# Tuning a helical minibinder against a DUF192 protein

The target is a DUF192 domain-containing protein from Actinomycetota, possibly just one domain of it: MGAPQEFEPIWLVSKGNVLASGVRTVTRAQRRRGLMGVAVIEQPLVLQPCNWVHTIGMKATIDVAYVASNNIVIQTATMKPWRVGARIPATALIIEAAAGSFERWNLRVGDEVEVRHVER

The starting design is a 71-residue minibinder: SKERLLEIFIEVLDELQDDDPEKLEKYSELFGKYYRKNAKFDKDEFLQAVREELGDEEFAEELEKAFDEFN

This is the structural model for those sequences.
């Protein structure tokens, strides 16, 4: 059995601007775990592929965005710990970020957001 | 450790392939109640609550089996 895989470093890009640096999940276990147990969310986490999110085991409220395969934000929500979000079939990926992030980034339903790989 | 039991709970919940978010949220709230109650997680007390409060013997049996395999 190999070592656990690291998260993939990424940039979130919208309207020609880098909104933030963050990480993307690589394995099913990482997608399932999400931000479980994290008290301070310092960077966004992208769950891909994913059309469902939960906050089970979380310590902090988060902002969540459901993003379609054409890179359009189709739904956002603020989720308290120990909640289960909707499954949205059109969703290709989910962005989890510290509460207030989407407002700070001016990222809204209908906006385009790209998850861009970061060269190491 | 109670963190490992949390991971097992999430695995079992995910494997249900259940599209009922109200059910999943109710079950996770119950687990969370017991998870936050004490420094140690009393799995037997939680399993009893699943049987009595949620009325879900099948889920309780799946969880008990998964928890026991941890030991």
């Amino acid at each position: 059995m190999g070592a656990p895989q690291e998260f993939e470093p990424i940039w979130l890009v919208s309207k020609g601007n880098v909104l933030a640096s963050g990480v993307r999940t690589v394995t099913r276990a990482q997608r399932r775990r999400g931000l479980m147990g994290v008290a301070v969310i310092e960077q966004p986490l992208v769950l891909q592929p994913c059309n469902w999110v939960h906050t089970i085991g979380m310590k902090a409220t988060i902002d969540v965005a459901y993003v379609a395969s054409n890179n359009i934000v189709i739904q956002t929500a603020t989720m308290k710990p120990w909640r289960v979000g909707a499954r949205i079939p059109a969703t290709a990926l989910i962005i989890e970020a510290a509460a207030g992030s989407f407002e700070r980034w001016n990222l809204r339903v209908g906006d385009e957001v790209e998850v861009r790989h970061v060269e190491r | 450790s109670k963190e490992r039991l949390l991971e097992i709970f999430i695995e079992v919940l995910d494997e249900l392939q259940d599209d009922d978010p109200e059910k999943l949220e109710k079950y996770s709230e119950l687990f969370g109640k017991y998870y936050r109650k004490n420094a140690k997680f009393d799995k037997d007390e939680f399993l009893q609550a699943v049987r009595e409060e949620l009325g879900d013997e099948e889920f309780a049996e799946e969880l008990e089996k998964a928890f026991d395999e941890f030991n």

The site on the target is mostly loops. One stretch carries W52, H54 and I56, and another runs from W82 through R83, V84, G85 and A86 to R87. M36 and the helical residue R32 also belong to this mix of greasy and positively charged surfaces.

All structures and binding changes here are computational predictions, not laboratory observations. Each candidate makes a few swaps in the best binder so far, called the template. The first template is the starting design, which has no reliable predicted position on the target.

## The binder's first two helices

The first candidate, E25P+E29K in helix 2, is predicted to be deleterious. Neither it nor the template docks convincingly, so there are no contacts to explain the result. Proline tends to disrupt helices, though its effect cannot be separated from the charge reversal.

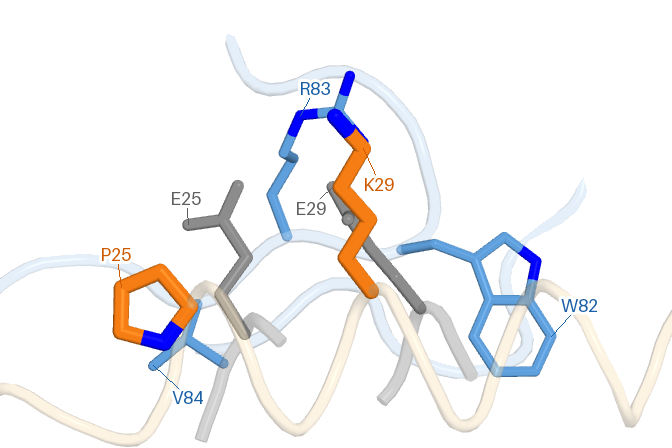
E25P+E29K near target W82, R83 and V84, with old side chains in gray, new ones in orange and target residues in blue. Only one of the repeated predictions is pictured each time, with dashes for its possible hydrogen bonds; the discussion ignores those that don't recur across predictions.

With F9Y+E11Q in helix 1, predicted binding is stronger. A defined pose appears, in which binder Y9 grazes target I56 and binder Q11 rests against target R32. One swap adds a hydroxyl to a ring and the other removes a charge, and either could be responsible. This becomes the template.

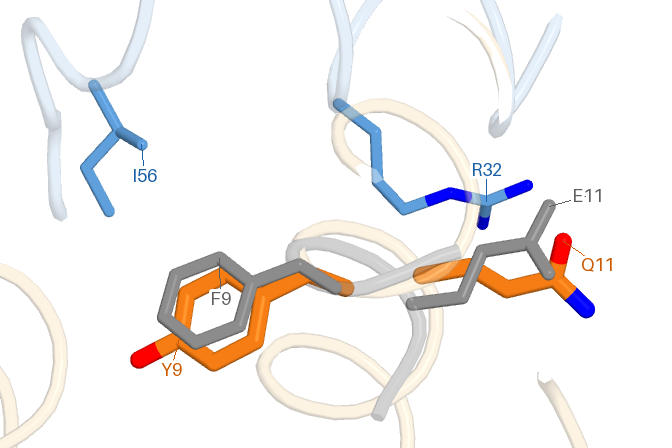
F9Y+E11Q with target R32 and I56.

Q11E+D19I is inferior by the score. In the template, Q11 meets target R32 and loop residue D19 brushes target R87, whereas the candidate has no dependable pose. An isoleucine may be awkward in a loop beside a charged group, but neither swap is tested alone.

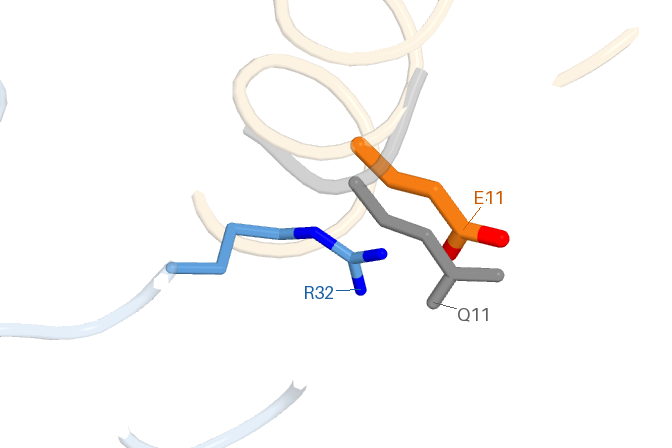
Q11E beside target R32.

For D18E+L24I+G32N, predicted affinity falls sharply and the placement becomes uncertain. Before the swaps, binder L24 sits against target V84, while binder D18 and G32 lightly touch target R87 and W82, respectively. Isoleucine branches closer to the backbone than leucine, which might spoil the fit of helix 2.

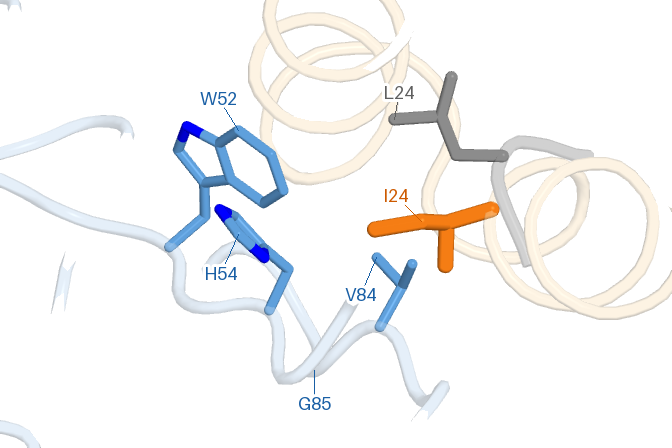
L24I, overlaid on the template's pose, with target W52, H54, V84 and G85.

E7I+E25R is predicted to be strongly deleterious. The template's E7 leans on target M36, and its E25 lies against target R83 and V84, hydrogen bonding to the V84 backbone. The candidate cannot be placed reliably. One plausible cause is repulsion between the new arginine and target R83.

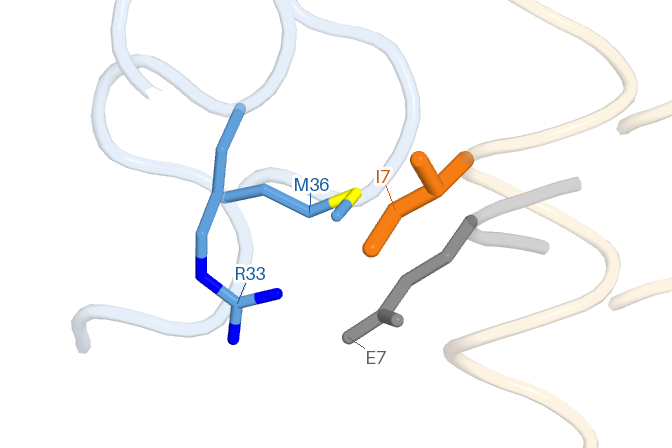
E7I near target R33 and M36.

Predicted binding is weaker with Y9F+Y35F. Binder Y9 had skimmed target I56, and binder Y35 had rested on target W82. Both rings survive, yet the pose becomes doubtful, suggesting that at least one hydroxyl matters in a way these contacts do not reveal.

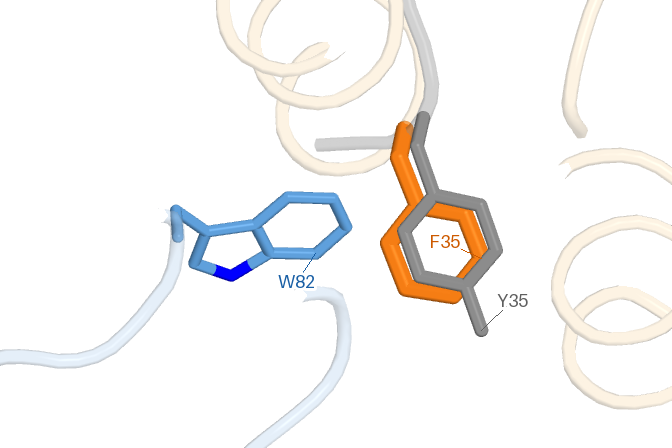
Y35F beside target W82.

Q17L+L24A lowers predicted affinity and leaves no trustworthy pose. The template's Q17 only skirts target R28 and R87, but its L24 makes a hydrophobic contact with target V84. Alanine is probably too short to replace that contact, although losing the polar loop residue may also hurt.

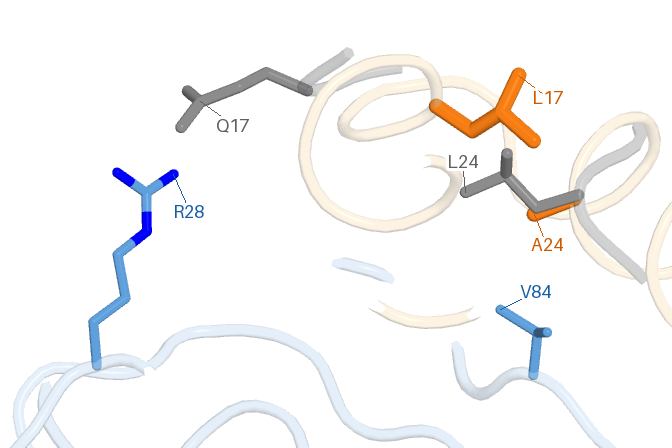
Q17L+L24A, superimposed on the template's pose, with target R28 and V84.

## Around target R83 and M36

D19S+E25Q is predicted to be neutral, and the template stays. Binder S19 gives up a faint contact with target R87. Binder Q25 still lies along target R83 and hydrogen bonds to the target backbone at V84, and now at W82 too. Position 25 apparently can do its job without a negative charge.

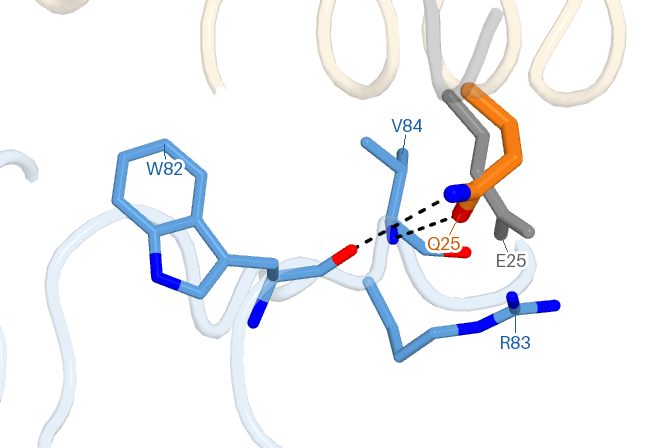
E25Q with target W82, R83 and V84.

L6I+E25N+E29A leaves predicted affinity about the same and is not kept. Binder I6 adds target I56 to the old leucine's contacts with M36 and W82. Binder N25 keeps the contact with target R83 and the V84 backbone bond, while binder A29 loses the glutamate's salt bridge to R83. Elsewhere, binder Y9 and F31 settle onto target I56 as helix 1 sheds some contact with target M36 and R32. The gains and losses may simply cancel.

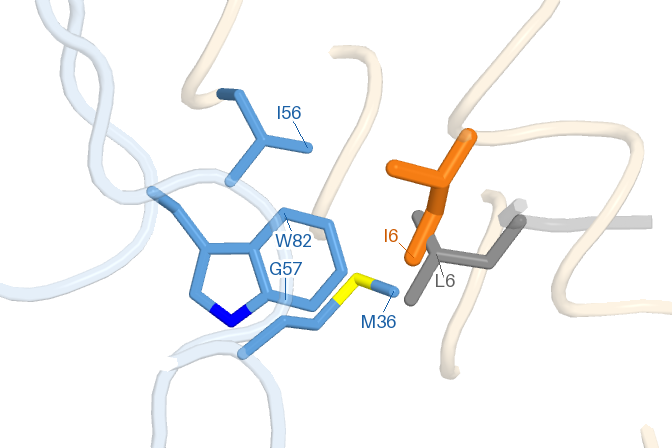
L6I among target M36, I56, G57 and W82.

With E7R+E29A, predicted binding is much weaker and no clear pose emerges. The swaps replace the glutamate resting on target M36 and the one paired with target R83. Since E29A was tolerated in the previous combination, suspicion falls on E7R, which brings positive charge toward an arginine-rich surface.

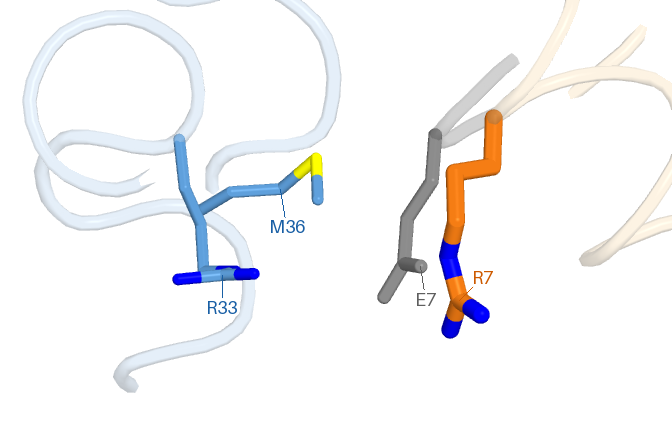
E7R, overlaid on the template's pose, near target R33 and M36.

## Helix 1 and target R28 and R32

D14N+P21F+F31L is far inferior by the score. In the template, D14 forms salt bridges with target R28 and R32, P21 grazes target V84 through A86, and F31 lies against target W82. The candidate lacks a credible pose. A lost charge, a bulky ring against the target loop and a lost aromatic contact could each contribute.

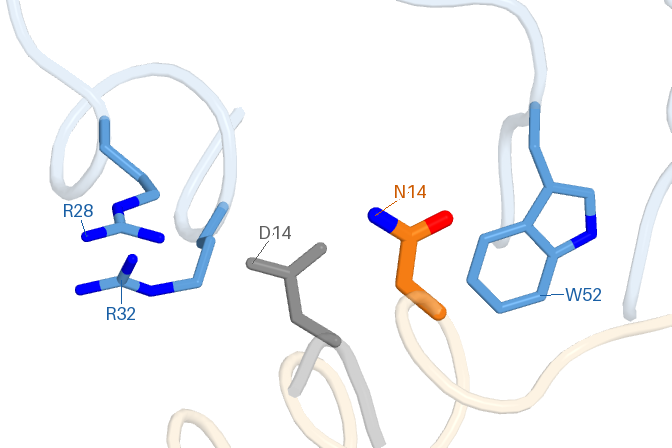
D14N with target R28, R32 and W52.

Predicted affinity drops steeply for Y9I+D14F+D18W, again without a settled pose. The salt-bridging D14 is replaced, as are the binder residues lightly touching target I56 and R87. Large aromatics seem poor substitutes for acids near these arginines, though the loss of binder Y9 may share the blame.

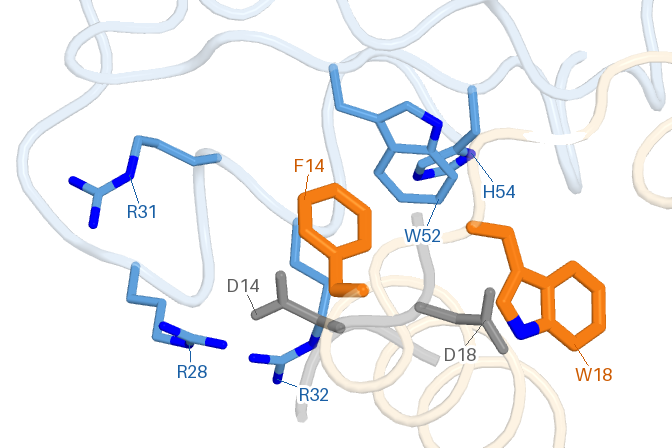
D14F+D18W with target R28, R31, R32, W52 and H54.

## Helix 2 along the target's W82 loop

E25S+G32A is predicted to be strongly beneficial. Binder S25 keeps the contact with target R83 and the hydrogen bond to the V84 backbone, and binder A32 sits against target W82, which glycine hardly reached. Binder Y9, D14 and P21 gain packing on target I56, W52 and G85, respectively, while binder I10 and D14 lose packing on target M36 and R32. A short serine may let the helix sit closer while preserving the hydrogen bond. Both swaps enter the template.

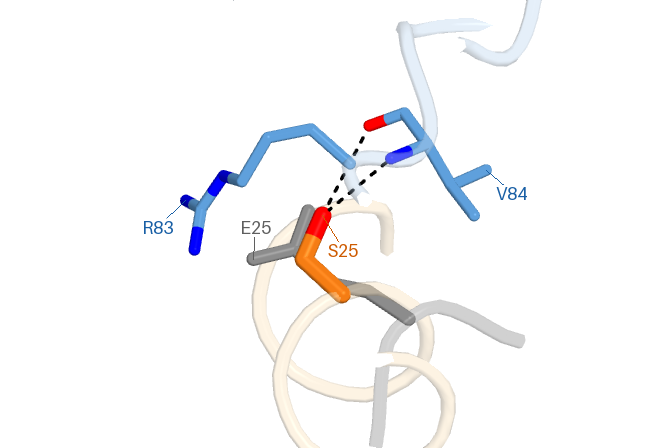
E25S beside target R83 and V84.

A32G+E62K is superior by the score and becomes the template in turn. The restored glycine has only a glancing contact with target W82, and binder position 62, in helix 4, has no persistent target contact before or after. Binder L6, L13 and E29 gain packing on target G57, I56 and W82, respectively, while binder S28 leaves target I56. The swapped residues' own contacts do not explain the gain. Still, alanine looks dispensable here, which hints that S25 drove the previous improvement.

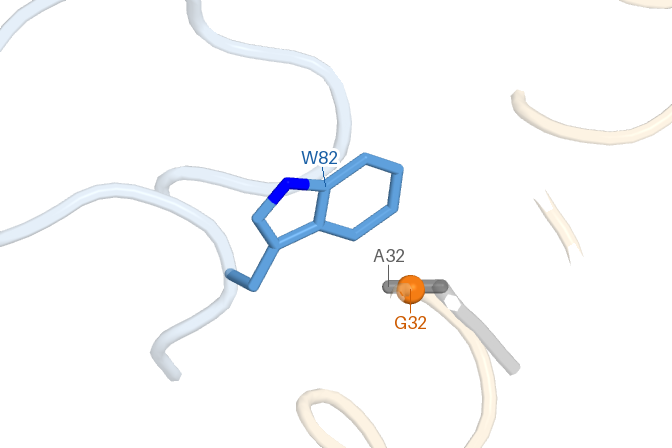
A32G next to target W82.

## From target W52 across to W82

Predicted affinity rises with Q11E+L13I+D19G. Binder I13 keeps leucine's contacts with target W52 and I56 and adds V84, though its backbone hydrogen bond to target R87 is gone. Binder E11 just reaches target R32, where Q11 no longer had a steady contact, and binder G19 loses the aspartate's light touch on target R87.

Nearby, binder Q17 now lies against target W52 and R87, and binder D18 forms a salt bridge with that arginine. Binder L6 leaves target M36 and G57, and binder E7 loses a salt bridge to target R33. Glycine may free the loop to rearrange while isoleucine fills the hydrophobic patch, but no swap is isolated. All three are carried forward.

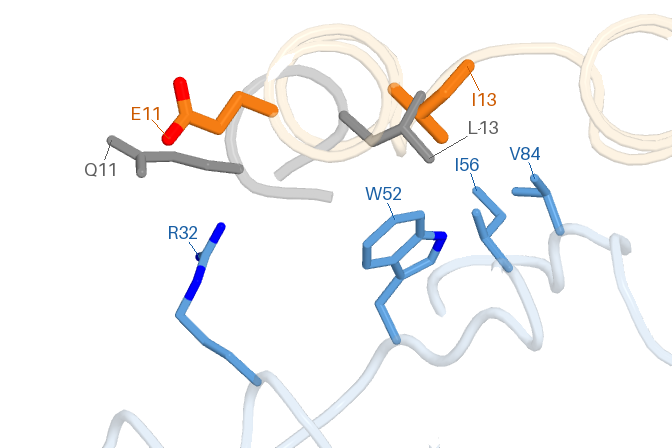
Q11E+L13I with target R32, W52, I56 and V84.

I10H+Q17Y+S25Y makes predicted binding much weaker, with no reliable docking. Each swap disturbs a contact: binder I10 with target H54 and I56, binder Q17 with target W52 and R87, and binder S25 with target R83 and V84. Histidine is more polar than the isoleucine it replaces, and tyrosine may be too large for the serine's spot.

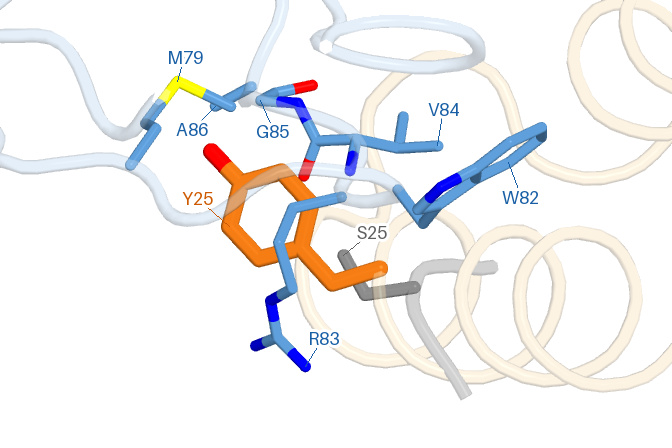
S25Y, superimposed on the template's pose, with target M79 and W82 through A86.

E22R+E29P is predicted to be highly deleterious, and its pose is uncertain. Both template glutamates form salt bridges with target R83. Binder E29 also rests on target W82 and R83 and makes a backbone-to-backbone hydrogen bond with W82. Arginine probably turns attraction into repulsion, while proline removes a charge and may distort helix 2.

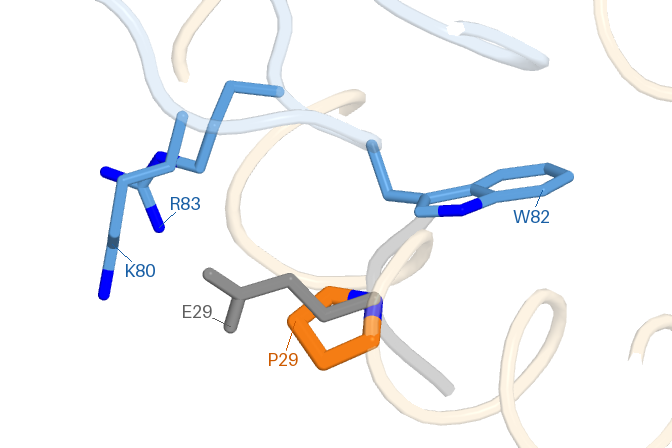
E29P, overlaid on the template's pose, near target K80, W82 and R83.

For Q17Y+Y35N, predicted affinity falls a long way. Binder Y17 holds neither of glutamine's contacts with target W52 and R87, and binder N35 scarcely reaches target W82, where tyrosine had packed. Binder I13 also loses target I56, and binder D18 loses its salt bridge to target R87. The interface seems to loosen in separate places, so either swap could be costly.

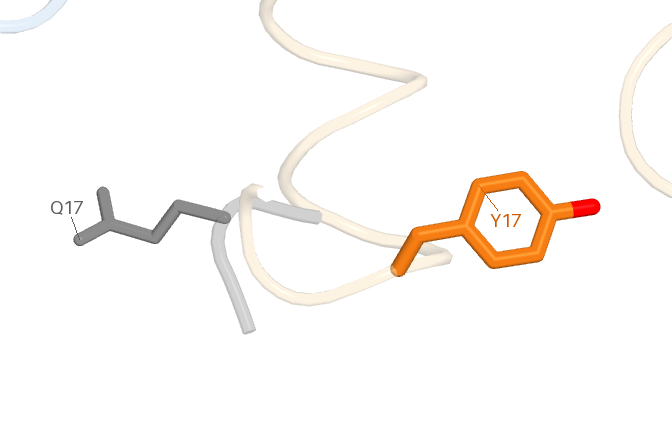
Q17Y, with the template binder laid onto the candidate's pose.

## The whole interface

The best design comes from the Q11E+L13I+D19G candidate. With positions 11 and 32 back at their original residues, it differs from the start by F9Y+L13I+D19G+E25S+E62K. Its predicted binding is far stronger than the start's, and its interface is modelled with confidence.

Its sequence is: SKERLLEIYIEVIDELQDGDPEKLSKYSELFGKYYRKNAKFDKDEFLQAVREELGDEEFAEKLEKAFDEFN

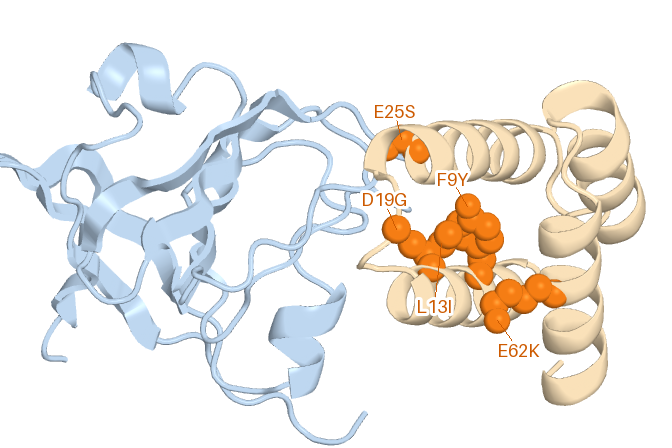
The final complex, with the target in pale blue, the binder in pale orange and side chains that differ from the start as orange spheres.

The predictions favor a binder that covers the target's hydrophobic loop residues with two helices. In helix 1, Y9, I10 and I13 gather around target I56, with I10 also reaching target H54 and I13 reaching target W52 and V84. In helix 2, L24 covers target V84 and S28 meets target I56. The binder's aromatic F31 and Y35 join its L6 against target W82.

Around that core, they favor polar and acidic side chains. Binder position 25 does best with a small residue that can hydrogen bond to the target's V84 backbone, and binder Q17 suits the surface of target W52 and R87. Binder E22 and E29 pair with target R83, and binder D18 pairs with target R87, perhaps helped by the glycine that follows it.

The warnings are inferences from combined swaps. The predictions disfavor arginine at binder positions 7, 22 and 25, proline at 25 or 29, and bulky aromatics at 14, 17, 18, 21 and 25. They also argue against shrinking the side chains at 24, 31 and 35 that cover target V84 and W82.